Engineer: The target is an IPT/TIG domain-containing protein from Pseudomonadota, possibly a single domain of it: MKLTFSPMRQDDRLNVTRSGDTLTINGEGFDLSVVPEGATLPAEAINSAWFGGPVERIGGVLNVTLILPHGANAPQETRHPAPFTLTGDGPVSLPTYDVEPTDEY

The starting nanobody, numbered sequentially rather than by an antibody scheme, is: QVQLAETGGGLVQPGGARTLSCAASESVSSMNALGWYRQAPGKPRELVAEIIRNGRRNYGDSLKGRFTISRDNAANTVNLQMNNLAPEDTALYYCNAVSFVGNIISMYWGQGTQVTVSS

Folding the sequences together gives this model.
């Protein structure tokens, strides 16, 4: 599974867990095994605002785009996120939402 | 379970037009997305057109505006108008529907209807 992120400044937070072709997003499980090779599940058809693009199976690999929430002081890696290749199950470590501003007195 | 049945395939001459129709066993207005895909021999399945519950339509990049998808709620069908057909449009055309029950995703496929554009 390959995750691509569409960064968006917002207050709502994202939590992602993988189990095979199932992504659990903020406690809601989405079984994406229904998407065959060459098919596209359009983001607007998905009953979740966290999908930022279509779900596609390409070369046997699910490609999923999620909205990546970040704060006003998010680091570069969160504002310009690289794709993640997921090789295992479990919680997905997302790019850092925000960093506290350093007060330099 | 949603059943999808395609009709309207067959042999057509280059430059011709054809309308494919897909009848659904459940209300097409309740589907999150409806679409048409095609698969030519030796090629991957590709999106031709889709219509989303909010009325937005998306088309495959290679179609050059020659194809139009529509939803007929009264007839309970999804239709694909194909114009200016060329030999590269020869493929098995599949109707597709996407439904959510809560967070449970279902994708439904028809058996396909063959469109053959003879040169």
């Amino acid at each position: 599974m390959k995750l691509t992120f569409s960064p968006m400044r917002q207050d709502d937070r994202l939590n992602v867990t993988r189990s095979g072709d199932t992504l659990t997003i903020n406690g809601e499980g989405f079984d994406l095994s229904v998407v065959p090779e060459g098919a596209t599940l359009p983001a607007e058809a998905i009953n979740s605002a966290w999908f930022g693009g279509p779900v596609e199976r390409i070369g046997g690999v699910l490609n999923v785009t999620l909205i990546l929430p970040h704060g006003a002081n998010a680091p570069q890696e969160t504002r310009h996120p690289a794709p993640f290749t997921l090789t295992g199950d479990g919680p997905v470590s997302l790019p850092t939402y925000d960093v506290e501003p350093t007060d330099e007195y | 379970q949603v059943q999808l049945a395609e009709t309207g395939g067959g042999l057509v001459q280059p430059g011709g037009a054809r309308t494919l129709s897909c009848a659904a066993s459940e209300s097409v207005s309740s589907m999150n997305a409806l679409g048409w895909y095609r698969q030519a021999p030796g090629k991957p399945r590709e999106l031709v057109a889709e219509i989303i519950r909010n009325g937005r339509r998306n088309y495959g990049d290679s179609l050059k505006g020659r194809f139009t998808i529509s939803r007929d709620n009264a007839a309970n069908t999804v239709n694909l108008q194909m114009n200016n057909l060329a030999p590269e449009d020869t493929a098995l055309y599949y109707c597709n529907a996407v439904s959510f029950v809560g967070n449970i995703i279902s994708m439904y496929w028809g058996q396909g209807t063959q469109v053959t554009v003879s040169s």

Where does it sit?

Analyst: Over the target's stretch from E28 to N47. CDR3 covers target F30, V34, L41 and I46, CDR1 meets target A45, and CDR2 faces target P42 and E44. Framework Y37 and W109 flank target A39. Every structure and outcome here is computed, not measured at the bench.

Engineer: What do A33M, I105Y and M107Y do to the binder?

Analyst: They are predicted to impair binding severely. In CDR3, I105 rests against target F30, V34 and L41, and M107 against V34 and V35. CDR1's A33 grazes target P42 and A45. The variant has no reliable placement, so crowding by larger side chains is only an inference.

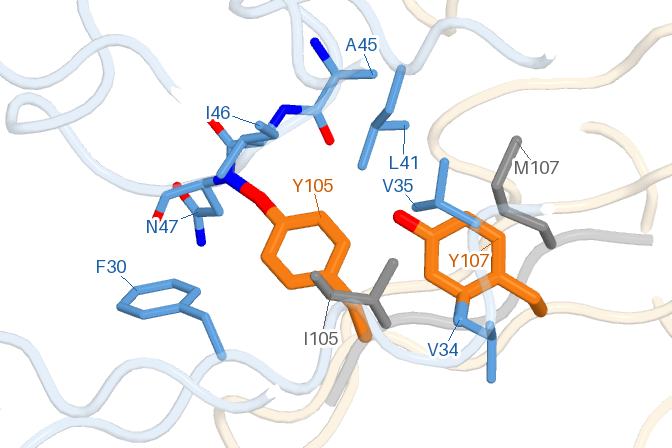
I105Y and M107Y near target F30, V34, V35 and L41, with old side chains gray, new ones orange and target residues blue. These views use one predicted model apiece and draw its polar contacts as dashes; the discussion ignores those that don't recur across predictions.

Engineer: And A33F with I105T?

Analyst: That pair is also predicted to be very damaging, with no dependable pose. Phenylalanine may not fit at 33, and threonine brings a hydroxyl to a greasy patch. Either could be responsible.

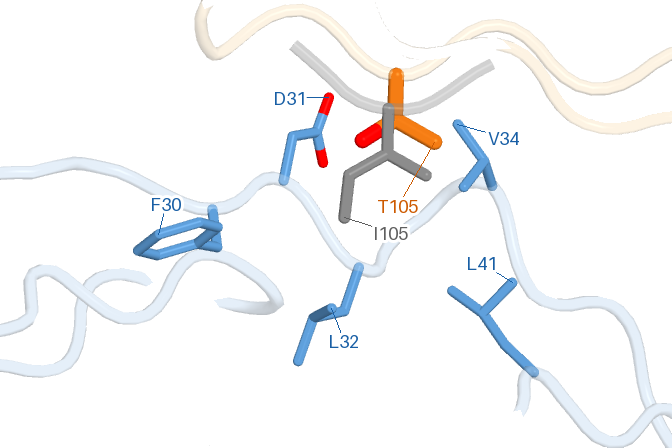
I105T near target F30, V34 and L41.

Engineer: How about I52R in CDR2 and G102T in CDR3?

Analyst: The variant is predicted to impair binding. Originally, I52 leans on target P42 and E44, and G102's backbone hydrogen-bonds to target N47. Arginine might suit the glutamate's charge yet fit poorly against the proline, but the new arrangement is too uncertain to tell.

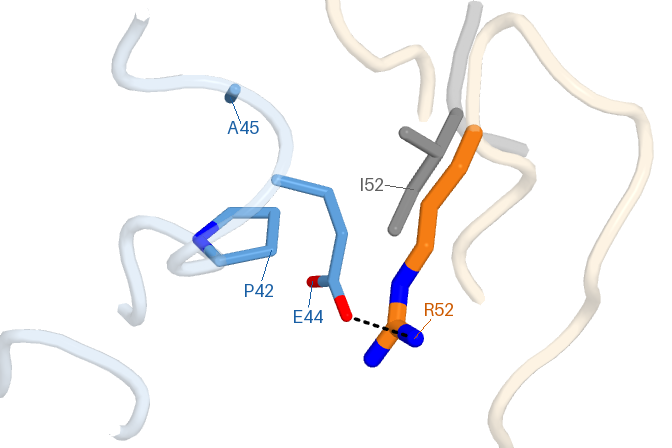
I52R beside target P42, E44 and A45.

Engineer: What about N32Y and V98S?

Analyst: Heavy damage is predicted, and no clear pose emerges. CDR1's N32 hydrogen-bonds to the backbone of target A45, while CDR3's V98 meets target L41. Tyrosine may be too bulky for the former role, and serine too small and polar for the latter.

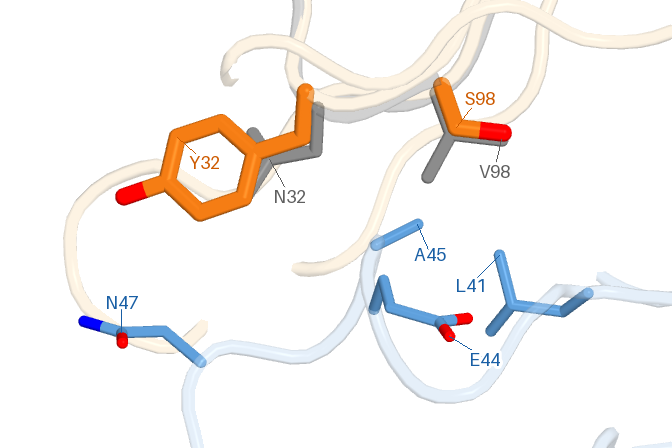
N32Y and V98S near target L41, A45 and N47.

Engineer: Suppose we combine N32R, E50K and F100M.

Analyst: Together they are predicted to be damaging. R32 still touches target A45 but lacks the hydrogen bond, and CDR2's K50 keeps the contact with target P42. In CDR3, M100 retains target F30, I46 and N47 but loses A45. Binder G102's bond to target N47 goes, and I105 trades target F30 for I46. The lost hydrogen bonds may contribute.

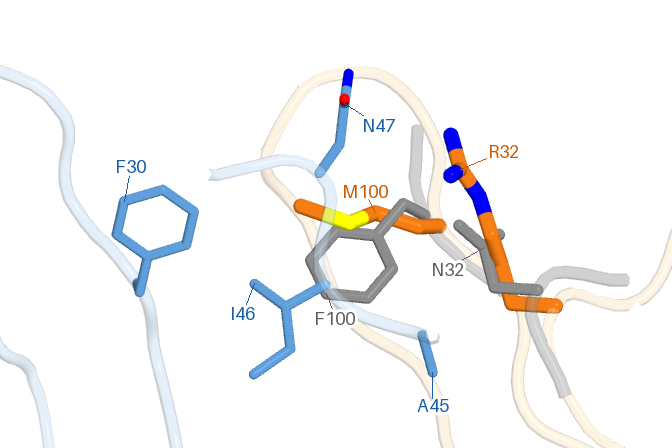
F100M and N32R near target F30, A45, I46 and N47.

Engineer: And E50Q with I105W?

Analyst: This variant is predicted to impair binding sharply and has no trustworthy placement. Glutamine removes a charge beside target P42, while tryptophan may overfill the space among target F30, V34 and L41.

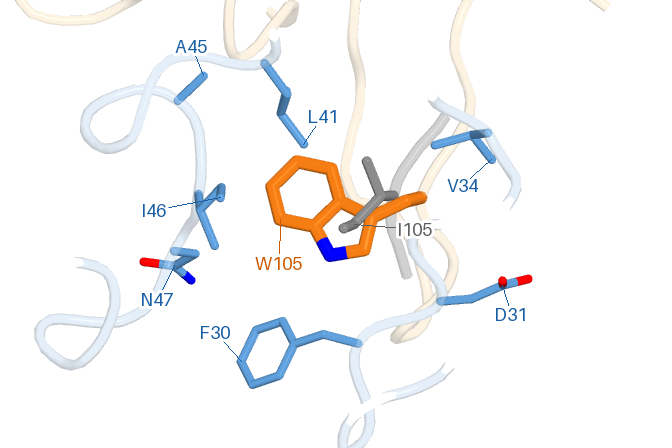
I105W near target F30, V34, L41 and I46.

Engineer: What happens with V101R and G102D in CDR3?

Analyst: They are predicted to improve binding, and become the running best. The contacts don't explain it. Neither new residue touches the target steadily, and 102's bond to target N47 disappears. Binder F100 also loses target A45, and N103 loses its hold on target G29 and F30.

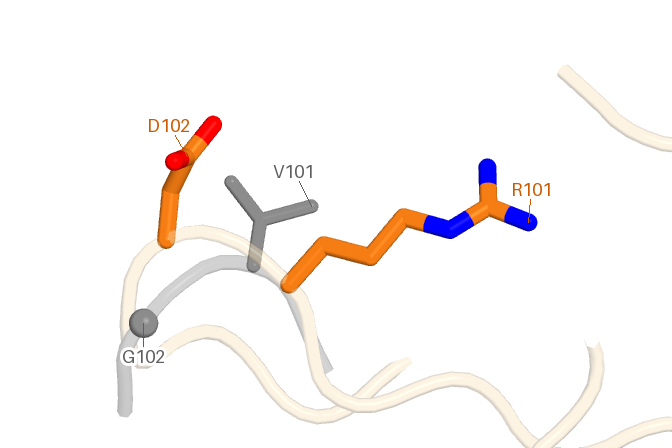
G102D and V101R, with no target residue close enough to draw.

Engineer: On that background, what about N32T, R56T and V98S?

Analyst: The prediction is that they are highly damaging. T32 gains a hydrogen bond to target A45's backbone, but CDR2's R56 gives up its salt bridge to target E44, and S98 only skims target L41. Binder E50 loses target P42, although I105 and M107 pick up target I46 and L41, respectively. Poorer nonpolar contact at 98 is one plausible cause.

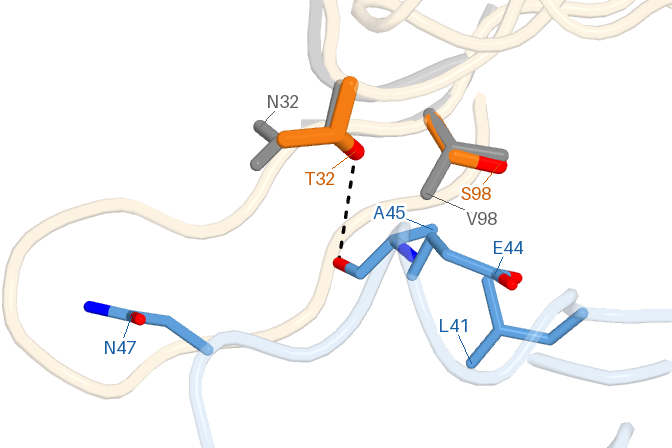
N32T and V98S near target L41, A45 and N47.

Engineer: And A33V with V98F?

Analyst: Binding is predicted to be greatly impaired, with no settled pose. Both mutations add bulk, near target P42 and L41 respectively, where there may be little room.

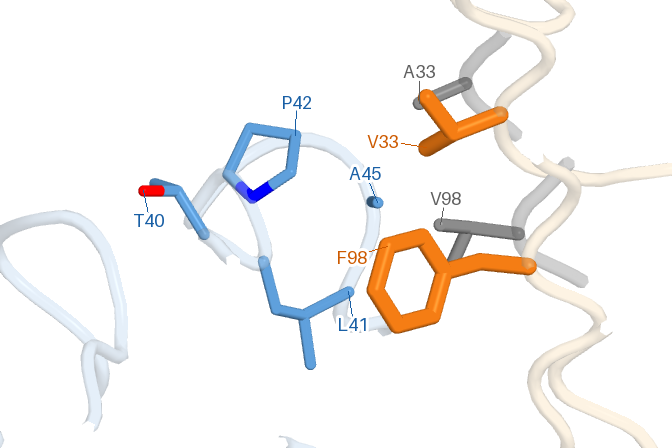
V98F and A33V near target L41, P42 and A45.

Engineer: How do N32I, N103S and I105Y fare?

Analyst: They are predicted to be severely damaging, and the binder's position is unresolved. N32 touches target A45, N103 merely brushes target E28 and G29, and I105 contacts target V34 and L41. This variant shares I105Y with an earlier poor one, which casts suspicion on tyrosine without isolating it.

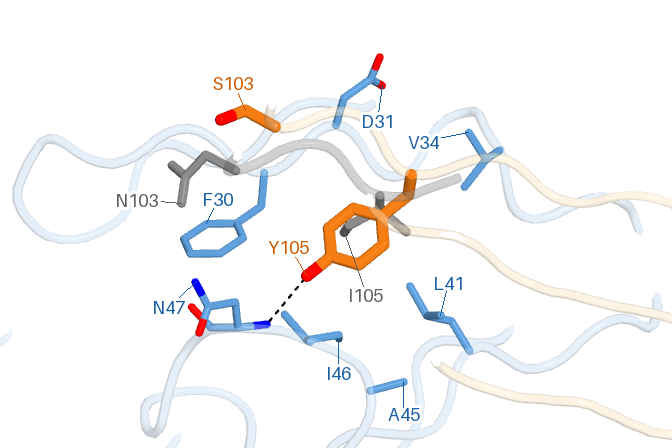
I105Y and N103S, with target F30, V34 and L41.

Engineer: What about N58R in CDR2 with F100H?

Analyst: This pair is predicted to improve binding greatly and becomes the running best. H100 keeps the ring's contacts with target F30, I46 and N47, and adds hydrogen bonds to N47, involving backbone on each side. Binder N32 also bonds to target N47, and I105 shifts from target V34 to I46. R58, previously out of contact, just reaches target P42 and E44. The polar network is an attractive explanation, though both mutations may contribute.

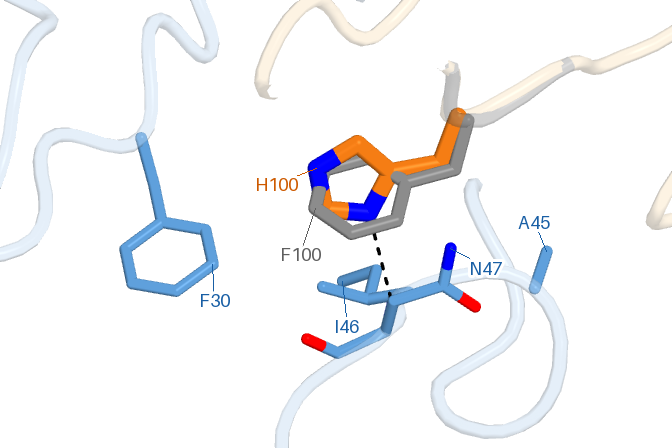
F100H near target F30, A45, I46 and N47.

Engineer: From there, what do A33V, I52L and S99H do?

Analyst: They are predicted to impair binding badly. V33 presses more fully against target P42 and A45, but L52 keeps only target E44, and E50 also loses P42. CDR3's position 99 has no steady contact either way. Extra bulk at 33 may displace its neighbors from the proline.

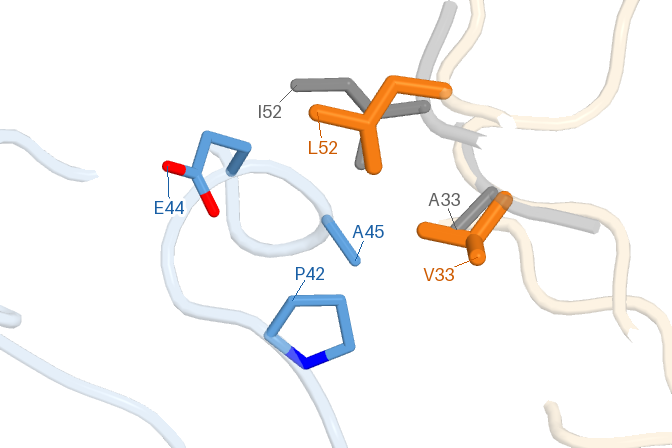
I52L and A33V near target P42, E44 and A45.

Engineer: And I52V with N103S?

Analyst: These are predicted to be tolerated, leaving the running best unchanged. Valine, beta-branched like isoleucine, still meets target P42 and E44. Serine gives up only faint contact with target E28 and G29.

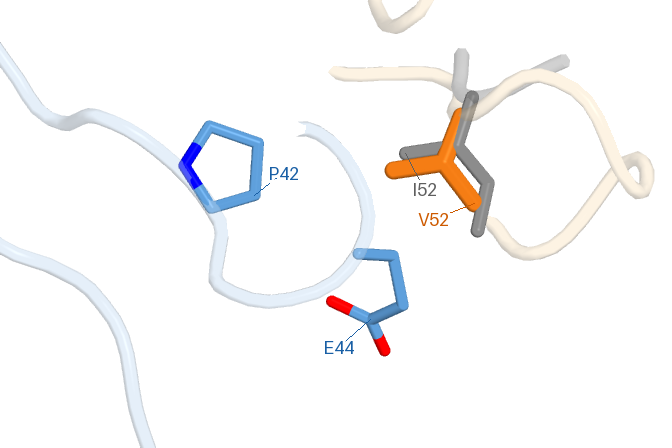
I52V beside target P42 and E44.

Engineer: What about R56A and N103Q?

Analyst: The predicted effect is about neutral, so neither is kept. Q103 grazes target E28 and G29 as asparagine does. A56 loses the salt bridge to target E44, which suggests the bridge is dispensable here, perhaps because R58 is nearby.

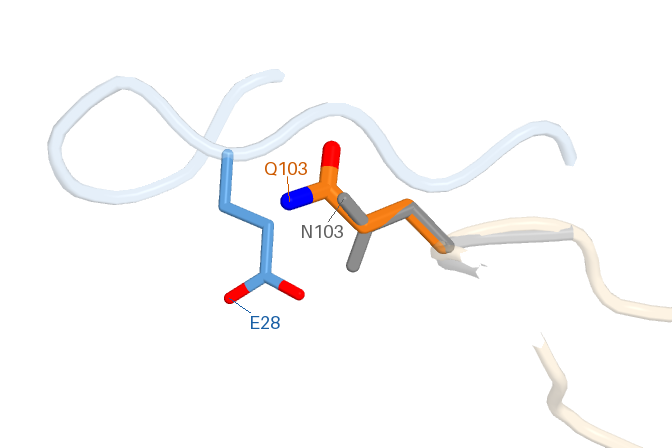
N103Q near target E28.

Engineer: Suppose we revert with H100F and add I105V.

Analyst: That is predicted to be very damaging. Phenylalanine retains the same neighbors but loses the hydrogen bonds to target N47, and binder N32 loses its bonds to target A45 and N47. The shorter V105 keeps target L41 but misses I46. This fits a role for histidine, though the valine confounds it.

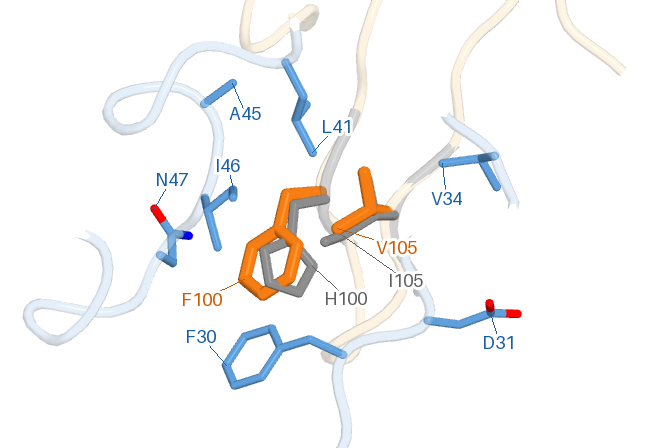
H100F and I105V near target F30, L41, I46 and N47.

Engineer: And R58I with N103I?

Analyst: They are predicted to impair binding. I58 sits more firmly against target P42 but no longer reaches E44, while I103 only brushes target G29. Losing a positive charge near the glutamate, or exposing greasy side chains, could explain it.

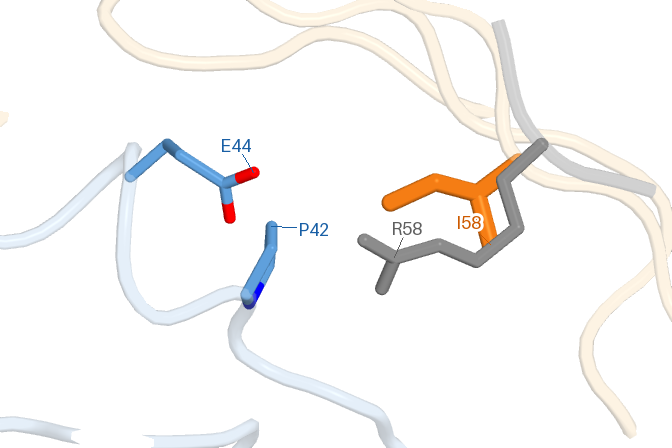
R58I near target P42 and E44.

Engineer: What about I52V, N54R and S99T?

Analyst: The combination is predicted to be advantageous and becomes the running best. V52 keeps target P42 and E44, and binder R56 now lies against E44 as well as bridging to it. Neither CDR2's R54 nor T99 has a steady contact, before or after. Added positive charge might suit this acidic target, but no single mutation can be credited.

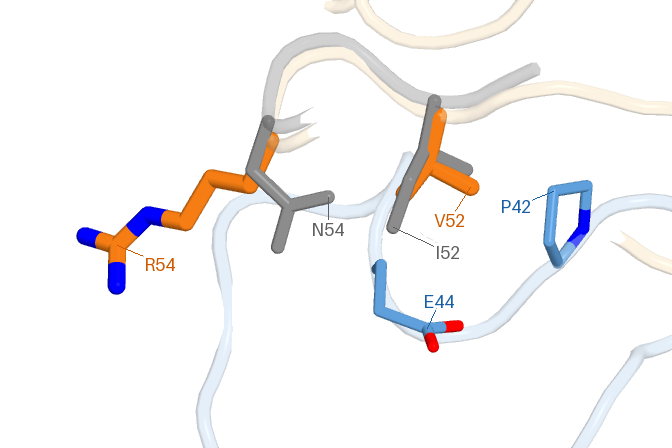
I52V and N54R, with target P42 and E44.

Engineer: Which design is best overall?

Analyst: That one, carrying I52V, N54R, N58R, S99T, F100H, V101R and G102D. It is predicted to bind far better than the start, with a confidently modelled interface. Its sequence is: QVQLAETGGGLVQPGGARTLSCAASESVSSMNALGWYRQAPGKPRELVAEIVRRGRRRYGDSLKGRFTISRDNAANTVNLQMNNLAPEDTALYYCNAVTHRDNIISMYWGQGTQVTVSS

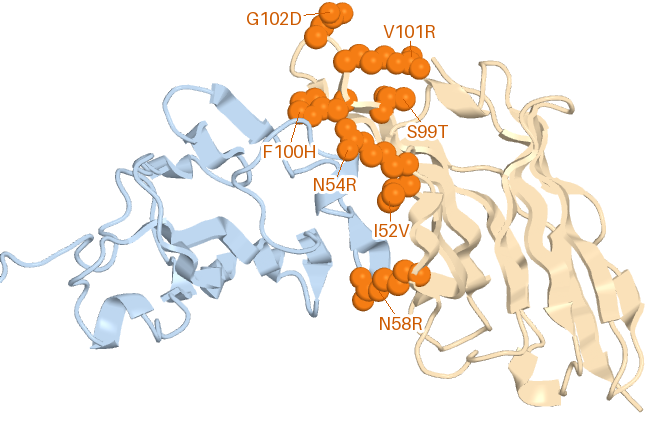
The final complex, with the target pale blue, the binder pale orange and side chains that differ from the start as orange spheres.

Engineer: So what does this target want from a binder?

Analyst: The predictions favor closely fitted nonpolar contacts beside a hydrogen-bond network. Binder V98 and I105 supply aliphatic side chains for target L41, A45 and I46. Binder H100 offers a polar ring against target F30 and I46 and, with N32, hydrogen-bonds to target N47. Around target P42 and E44, the predictions favor a small A33, a retained E50, isoleucine or valine at 52, and arginine at 58. Binder M107, Y37 and W109 cover target V34, V35, P36 and A39, though the framework pair is never varied. Binder positions 56 and 103 appear more forgiving.

The predictions argue against enlarging A33, replacing N32, or changing the size or polarity of V98 and I105. Those mutations always come with others, so these are recurring patterns rather than isolated effects.